# Shaping a minibinder for an Acinetobacter IraD/Gp25-like protein

The target is an IraD/Gp25-like domain-containing protein from Acinetobacter.

Target sequence: MMSCSTGQLLQDEIDSIQQSLTDILSTPLNLRIMRRNYGSRLADLIDQPVNDALIVQLYSAIYTPILRWENRISIEKIAVSNISSGGLMIDLEAVHLLSGQSLNLNIPLKMGAIA

Starting minibinder: SDFFKALGLSEEEQKEFDKAAEIAIEELKKARKEEKSSEEFLEKAFEIAQKIGKKLGMSKKNTQILIAFVLDRLTEILN

Computed backbone of the complex, before any changes:
């Protein structure tokens, strides 16, 4: 039987990571160039026609912001689906670095809505 | 390069990453001639960057930085 307090603390950490990732990926970057900004450019990308080049751009646009702003995990795999101008579904396979536990995170993003 | 600088790497680290990145890009150019879809090429690029990171004894974080660079360069190549 696993400890309830230990399981709750890890689940709280996972929930915090889920919220952090959602915030990072759904926040548009500042339009000013040459400055590092919190967020991603996903909203701009999903307005474009879906093709092989866009899929590569999406992977890069997801991977780099997470690497920069969410240090508690390591990304193992990214899958995207339901791509439209209104949003997309992101499935991440990750490792929680402190515990070594594998995580499967599902991040539905709605684009075009501010906060 | 400017990519690595933006991630906060020192000039010495940038030089070492540039070497790893050059090796990765050369392997990717070879692999591109054999891969038919961008999705297959993306998976191969990810694998190449991970293998180079492990071969060079790079930390997990540094390997992730190399992966991010490779993915970024693929988007430029496809444009």
């Amino acid at each position: 039987m696993m400890s309830c307090s230990t399981g709750q603390l890890l689940q709280d950490e996972i929930d915090s990571i889920q919220q952090s990732l959602t915030d990072i990926l759904s926040t548009p970057l500042n339009l000013r160039i040459m400055r590092r900004n919190y967020g991603s450019r996903l909203a701009d990308l999903i307005d474009q026609p879906v093709n092989d080049a866009l899929i590569v751009q999406l992977y890069s646009a997801i991977y780099t912001p997470i690497l920069r702003w969410e240090n508690r995990i390591s990304i193992e795999k990214i899958a995207v689906s339901n791509i439209s101008s209104g949003g997309l579904m992101i499935d991440l396979e990750a490792v929680h670095l402190l515990s070594g536990q594998s995580l499967n995170l599902n991040i539905p993003l709605k684009m075009g809505a501010i906060a | 390069s400017d990519f690595f600088k933006a991630l906060g790497l020192s000039e010495e680290e940038q030089k070492e990453f540039d070497k790893a990145a050059e090796i990765a890009i050369e392997e990717l150019k070879k692999a591109r001639k054999e891969e038919k879809s961008s999705e297959e090429f993306l998976e191969k690029a990810f694998e190449i960057a991970q293998k180079i990171g492990k071969k060079l004894g790079m930390s997990k974080k540094n390997t992730q930085i190399l992966i991010a660079f490779v993915l970024d360069r693929l988007t430029e190549i496809l444009n």

Every structure and outcome here is computed by a model, not measured in an experiment.

## Trial 1: Glu43Asp

Glu43, in the binder's helix 3, has no steady contact with the target. Is shortening it to aspartate a gain or a loss for binding?

Result: Seemingly neither; the prediction is a wash. Asp43 only grazes target Lys77, so probably little is at stake. Only improvements are carried forward, and the starting design remains the running best.

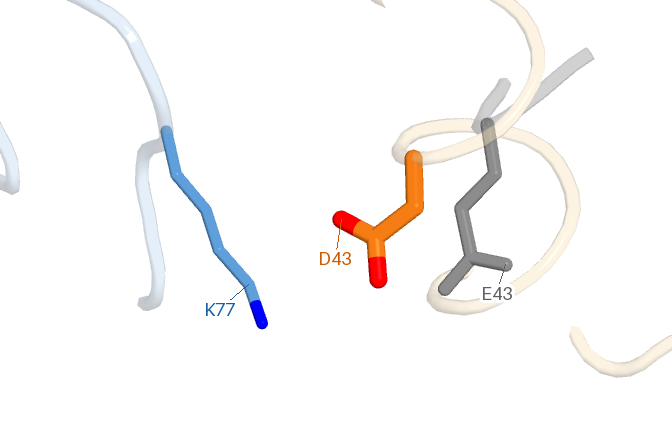
Glu43Asp beside target Lys77, with the old side chain gray, the new one orange and target residues blue. Only one of the repeated predictions is pictured each time, with dashes for its possible hydrogen bonds; the text counts only contacts that most of the models share.

## Trial 2: Leu7Val, Leu71Gly and Asp72Tyr

In binder helix 4, Leu71 rests against target Ser60 and Tyr63, and Asp72 brushes that serine. Leu7, in helix 1, grazes target Arg68. Does binding drop with these replacements?

Result: Yes, predicted binding drops sharply, and the binder cannot be placed reliably. Glycine removes a packing side chain and tends to loosen helices, making Leu71Gly a suspect, though it is not tested alone.

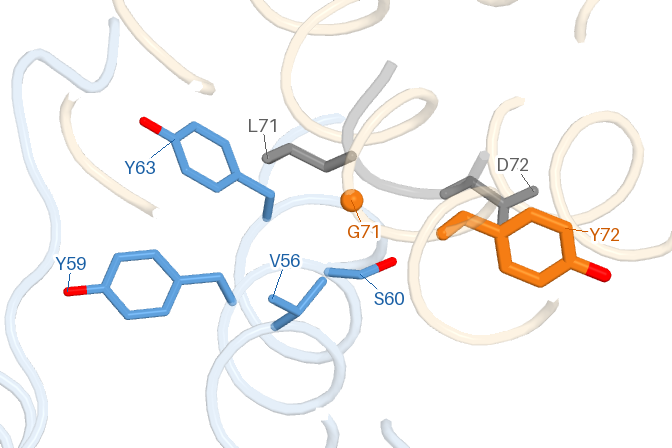
Leu71Gly and Asp72Tyr with target Val56, Tyr59, Ser60 and Tyr63.

## Trial 3: Phe46Tyr, Gln64Phe and Asn79Pro

Binder Phe46, in helix 3, leans on target Tyr63. Gln64, in helix 4, lies against target Leu67 and Ser74 and hydrogen-bonds to the serine. The binder's loop residue Asn79 has no steady partner. Weaker or stronger with all three replaced?

Result: Far weaker in the prediction, with no trustworthy arrangement of the complex. Phenylalanine cannot keep the hydrogen bond, which may contribute, but the effects cannot be separated.

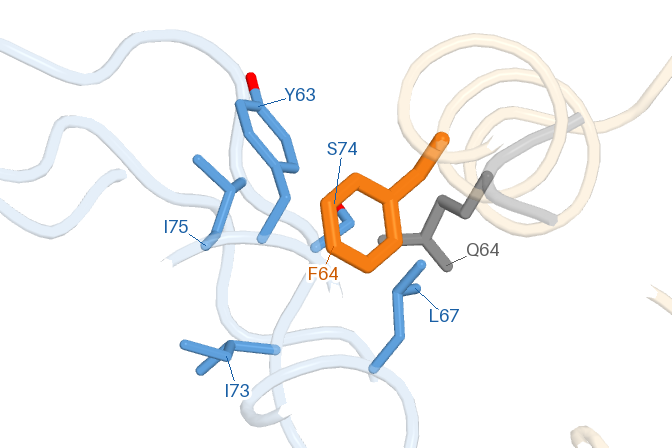
Gln64Phe with target Tyr63, Leu67 and Ser74.

## Trial 4: Gln64His, Asp72Glu and Leu78Ile

Along binder helix 4, Gln64 hydrogen-bonds to target Ser74, Asp72 skims target Ser60, and Leu78 meets target Val56. What do these replacements do to engagement?

Result: Weaker engagement is predicted. His64 hydrogen-bonds to target Tyr63 and the Ile75 backbone, Glu72 still skims target Ser60, and Ile78 reaches target Ala53 as well as Val56. The new contacts may not repay those lost with target Leu67 and Ser74.

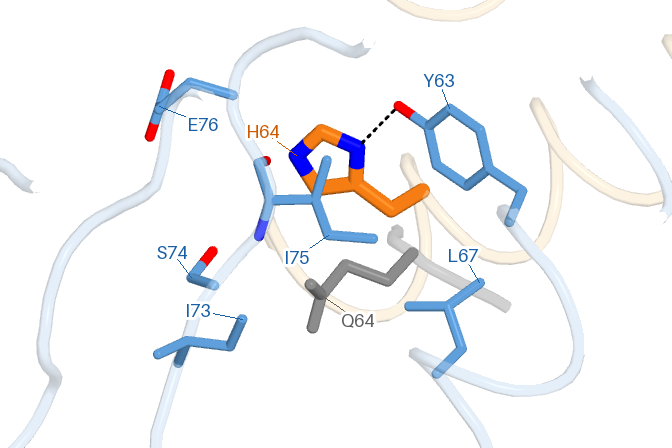
Gln64His with target Tyr63, Leu67, Ser74 and Ile75.

## Trial 5: Thr75Ser

Binder Thr75, in helix 4, lightly touches target Val56 and Gln57. Is serine here harmful or helpful to the complex?

Result: Neither; it is modelled as roughly neutral. Ser75 keeps the same faint contacts, suggesting that threonine's methyl group adds little in this design.

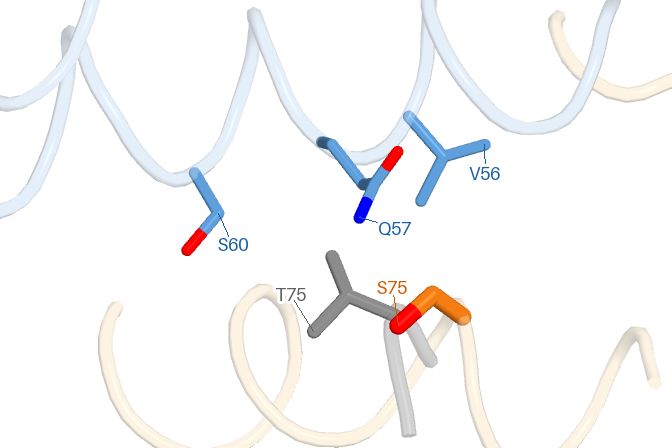
Thr75Ser with target Val56, Gln57 and Ser60.

## Trial 6: Gln64Phe

Binder Gln64, which touches target Leu67 and hydrogen-bonds to Ser74, now changes alone. Is phenylalanine a gain or a loss?

Result: Seemingly a loss, going by the prediction. The ring contacts target Tyr63, Ile66, Leu67, Ser74 and Ile75, and binder Leu7 and Leu71 gain packing too. As with histidine, however, the bond to target Ser74 disappears. That polar link may matter more than broader contact.

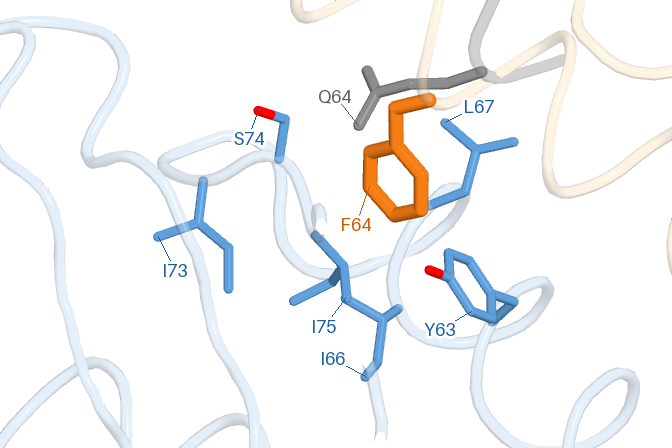
Gln64Phe with target Tyr63, Ile66, Leu67, Ser74 and Ile75.

## Trial 7: Phe46Lys

Binder Phe46 sets its ring against target Tyr63. Does binding drop when lysine takes its place?

Result: Yes, computed binding drops. Lys46 scarcely reaches target Tyr63 and Ile78, and new contacts from binder Gln64 and Leu71 do not compensate. A flexible, charged chain is probably a poor substitute for a flat, nonpolar surface beside tyrosine.

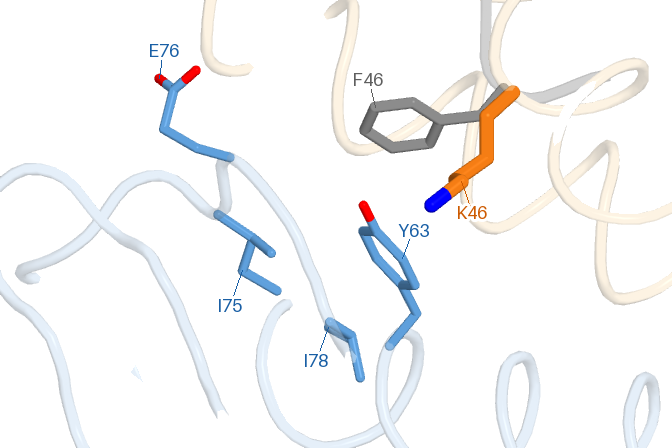
Phe46Lys with target Tyr63 and Ile78.

## Trial 8: Ala68Thr

Binder Ala68, in helix 4, sits against target Tyr63. Weaker or stronger: the binder with threonine here?

Result: Much weaker, as modelled, with no dependable placement on the target. Threonine branches next to the backbone and suits helices less well than alanine, so it may crowd a spot where the two proteins approach closely.

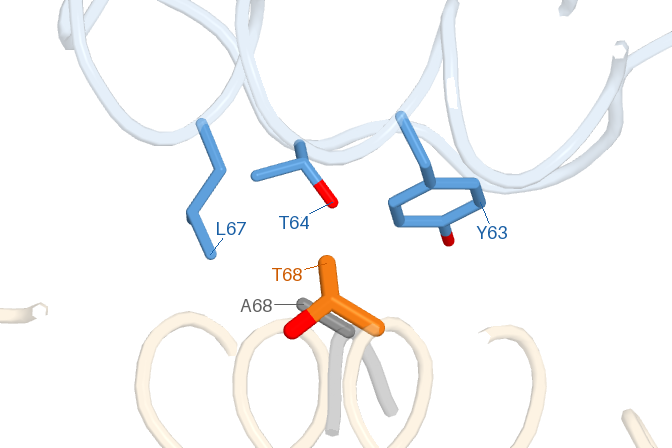
Ala68Thr with target Tyr63, Thr64 and Leu67.

## Trial 9: Ile67Val

Binder Ile67, in helix 4, also rests on target Tyr63. What consequence does trimming it to valine have for engagement?

Result: Probably no change, according to the model. Val67 still meets the tyrosine, so the extra carbon appears dispensable. The running best keeps isoleucine.

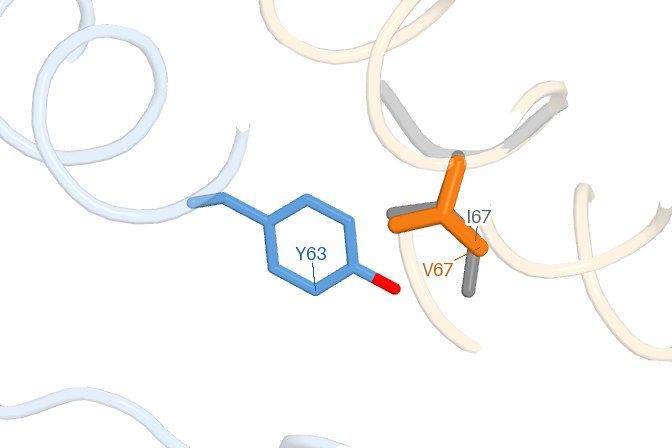
Ile67Val with target Tyr63.

## Trial 10: Leu7Phe and Gln50Lys

Binder Leu7 just brushes target Arg68, while Gln50, in helix 3, has no steady partner. Is this pair of replacements harmful or helpful?

Result: Helpful in the prediction, and both enter the running best. Phe7 spreads across target Thr64, Leu67 and Arg68, and Lys50 forms a salt bridge with target Glu76. Binder Ser38 also gains contact with target Ile55, and binder Glu43 pairs with target Lys77. Fuller packing and matched charges are both plausible causes, and neither is isolated.

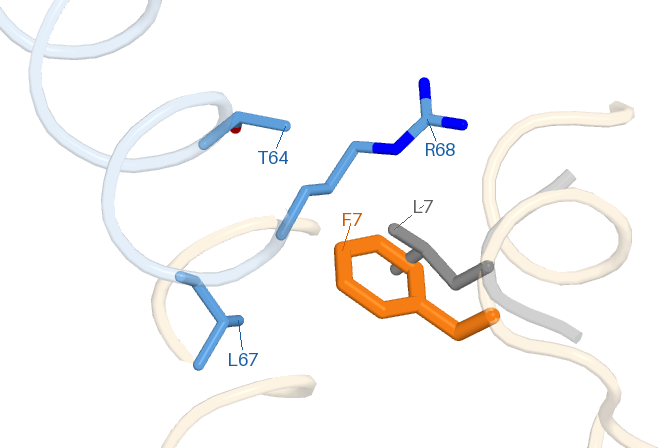
Leu7Phe with target Thr64, Leu67 and Arg68.

## Trial 11: Leu71Gln and Leu74Phe

In binder helix 4, Leu71 lies against target Ser60 and Tyr63, while Leu74 now only grazes target Val56. Are these replacements a gain or a loss?

Result: Seemingly a large loss, with no reliable complex predicted. Glutamine may bury a polar group where leucine fits, or the new ring may be too bulky.

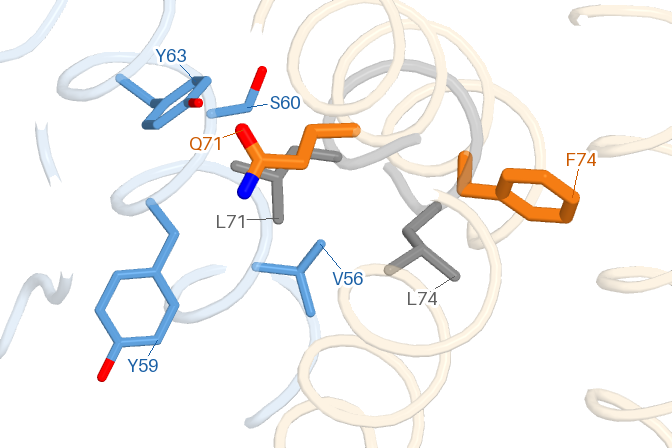
Leu71Gln and Leu74Phe with target Val56, Tyr59, Ser60 and Tyr63.

## Trial 12: Phe3Trp and Leu71Asn

Binder Phe3, in helix 1, skims target Thr64, and Leu71 meets target Ser60 and Tyr63. Does binding drop when both change?

Result: Yes, predicted binding drops steeply, and the binder's position becomes uncertain. Every variant lacking Leu71 has fared this way, which suggests a need for its nonpolar bulk, although each carries other replacements too.

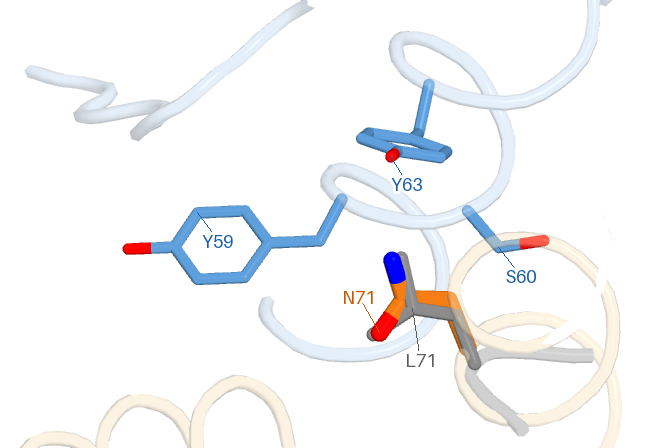
Leu71Asn with target Tyr59, Ser60 and Tyr63.

## Trial 13: Leu42Ile

Binder Leu42, in helix 3, nestles against target Ile55, Val56 and Tyr59. Weaker or stronger with its isomer, isoleucine?

Result: Stronger, as computed, so Ile42 joins the running best. It keeps target Val56 and Tyr59 but not Ile55. Binder Leu74 settles onto target Val56, while binder Glu43 loses its salt bridge. The different branching may improve the fit, but the contacts do not clearly explain the gain.

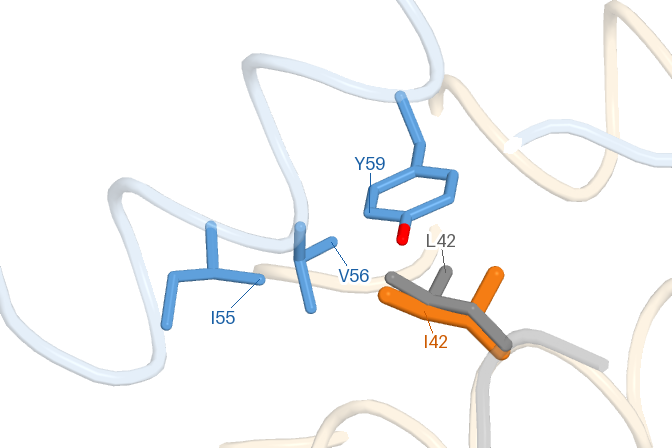
Leu42Ile with target Ile55, Val56 and Tyr59.

## Trial 14: Ser38Val

Binder Ser38, in helix 3, hydrogen-bonds to target Asp52 and touches Ile55. What does valine here do to engagement?

Result: Stronger engagement is predicted, and Val38 is carried forward. It gives up the hydrogen bond but presses against both target residues, and binder Leu78 gains contact with target Asp52. Water can readily satisfy an exposed aspartate, so nonpolar packing may be worth more than this bond.

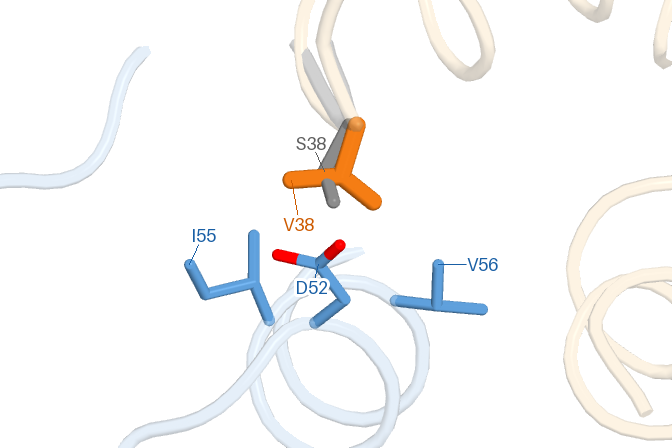
Ser38Val with target Asp52, Ile55 and Val56.

## Trial 15: Phe3Ile, Lys50Arg and Ala68Glu

On the binder, Phe3 grazes target Thr64, Lys50 pairs with target Glu76, and Ala68 abuts target Tyr63. Are these replacements harmful or helpful?

Result: Harmful, the model predicts. Arg50 keeps the salt bridge and adds hydrogen bonds to the target backbone, while Glu68 contacts target Tyr63, Thr64 and Leu67, hydrogen-bonding to the threonine. However, Ile3 has no steady contact and binder Leu78 leaves target Val56. Burying glutamate's charge could be costly, though the cause is not isolated.

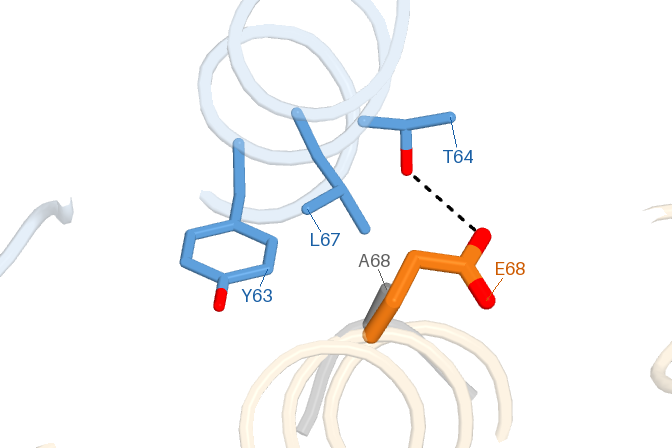
Ala68Glu with target Tyr63, Thr64 and Leu67.

## Trial 16: Arg32Tyr and Phe46Tyr

Binder Arg32, in helix 2, makes no lasting target contact, whereas Phe46 leans on target Tyr63. Is tyrosine at both positions a gain or a loss?

Result: Seemingly a loss in predicted binding. Tyr32 finds no partner, Tyr46 still meets target Tyr63, and binder Phe3 and Gln64 gain contacts, so the interface offers no clear explanation. The added hydroxyl at position 46, or a change within the binder's fold, might be responsible.

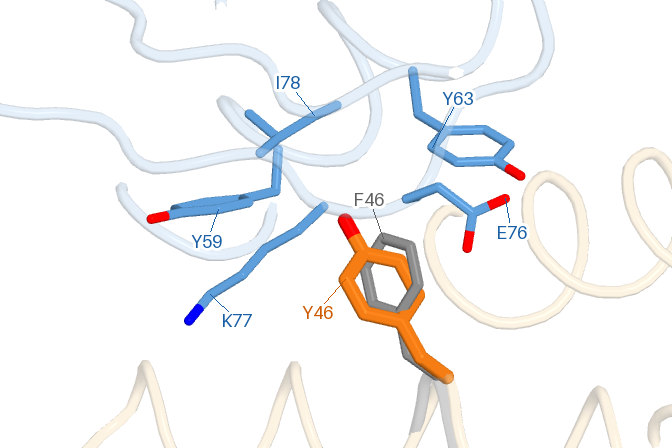
Phe46Tyr with target Tyr59, Tyr63 and Ile78.

## Trial 17: Ala6Leu, Ala49Thr and Lys61Arg

Binder Ala6, in helix 1, hydrogen-bonds through its backbone to target Arg68. Ala49 in binder helix 3 and Lys61 in helix 4 lack steady partners. Does binding drop with these replacements?

Result: No, modelled binding climbs, and all three enter the running best. Leu6 keeps the backbone bond and adds packing against target Arg68. Arg61 lies along target Leu67 and hydrogen-bonds to its backbone, while Thr49 remains unengaged. Leu6 and Arg61 look the likelier contributors, but their shares are unknown.

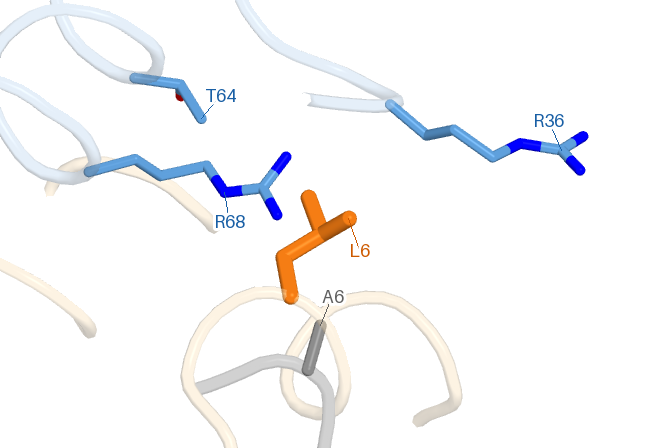
Ala6Leu with target Arg36, Thr64 and Arg68.

## Trial 18: Ala68Phe

Binder Ala68 still sits against target Tyr63. Weaker or stronger with an aromatic ring here?

Result: Far weaker in the prediction, so alanine stays. Phe68 meets target Thr64 instead. Binder Gln64 gains a backbone hydrogen bond, but binder Phe7, Lys60 and Arg61 lose interactions with target Arg68, Glu76 and Leu67, respectively. The ring probably wedges the surfaces apart.

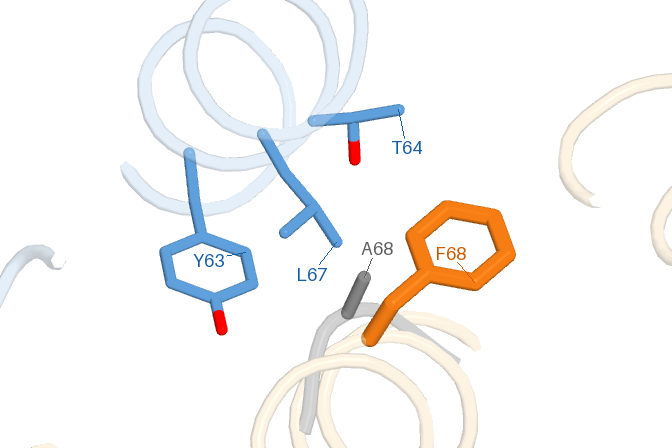
Ala68Phe with target Tyr63, Thor64 and Leu67.

## The overall best design

The overall best carries Ala6Leu, Leu7Phe, Ser38Val, Leu42Ile, Ala49Thr, Gln50Lys and Lys61Arg. It is predicted to be far better than the start, with a confidently modelled interface.

Final sequence: SDFFKLFGLSEEEQKEFDKAAEIAIEELKKARKEEKSVEEFIEKAFEITKKIGKKLGMSKRNTQILIAFVLDRLTEILN

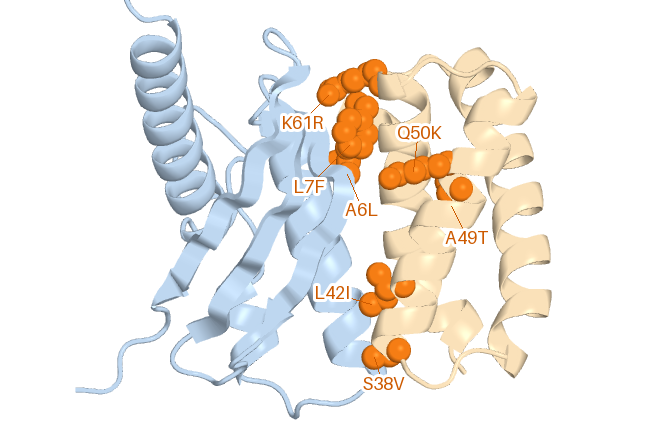
The whole final complex, with the target pale blue, the binder pale orange and side chains that differ from the start as orange spheres.

## What this target wants from a binder

The predictions favor a snug, nonpolar cradle around target Tyr63, formed by binder Phe46, Ile67, Ala68 and Leu71. Position 67 tolerates valine, but position 68 prefers alanine to every larger residue tried. Nearby, binder Val38 and Ile42, both branched and hydrophobic, join Leu74, Thr75 and Leu78 in covering the target helix around Val56.

Around this core, the favored design sets large nonpolar side chains, Leu6 and Phe7, against target Arg68. Binder Gln64 hydrogen-bonds to target Ser74, and binder Arg61 to the backbone of target Leu67. Charges are matched too: binder Lys50 and Lys60 face target Glu76, and binder Glu43 again pairs with target Lys77.

The predictions disfavor enlarging binder Ala68, putting lysine at 46 or putting phenylalanine at 64. Combined replacements also argue, less directly, against glycine or polar residues at 71, tyrosine at 46 and histidine at 64. Extra contacts alone do not ensure better predicted binding, especially when they disturb a close fit.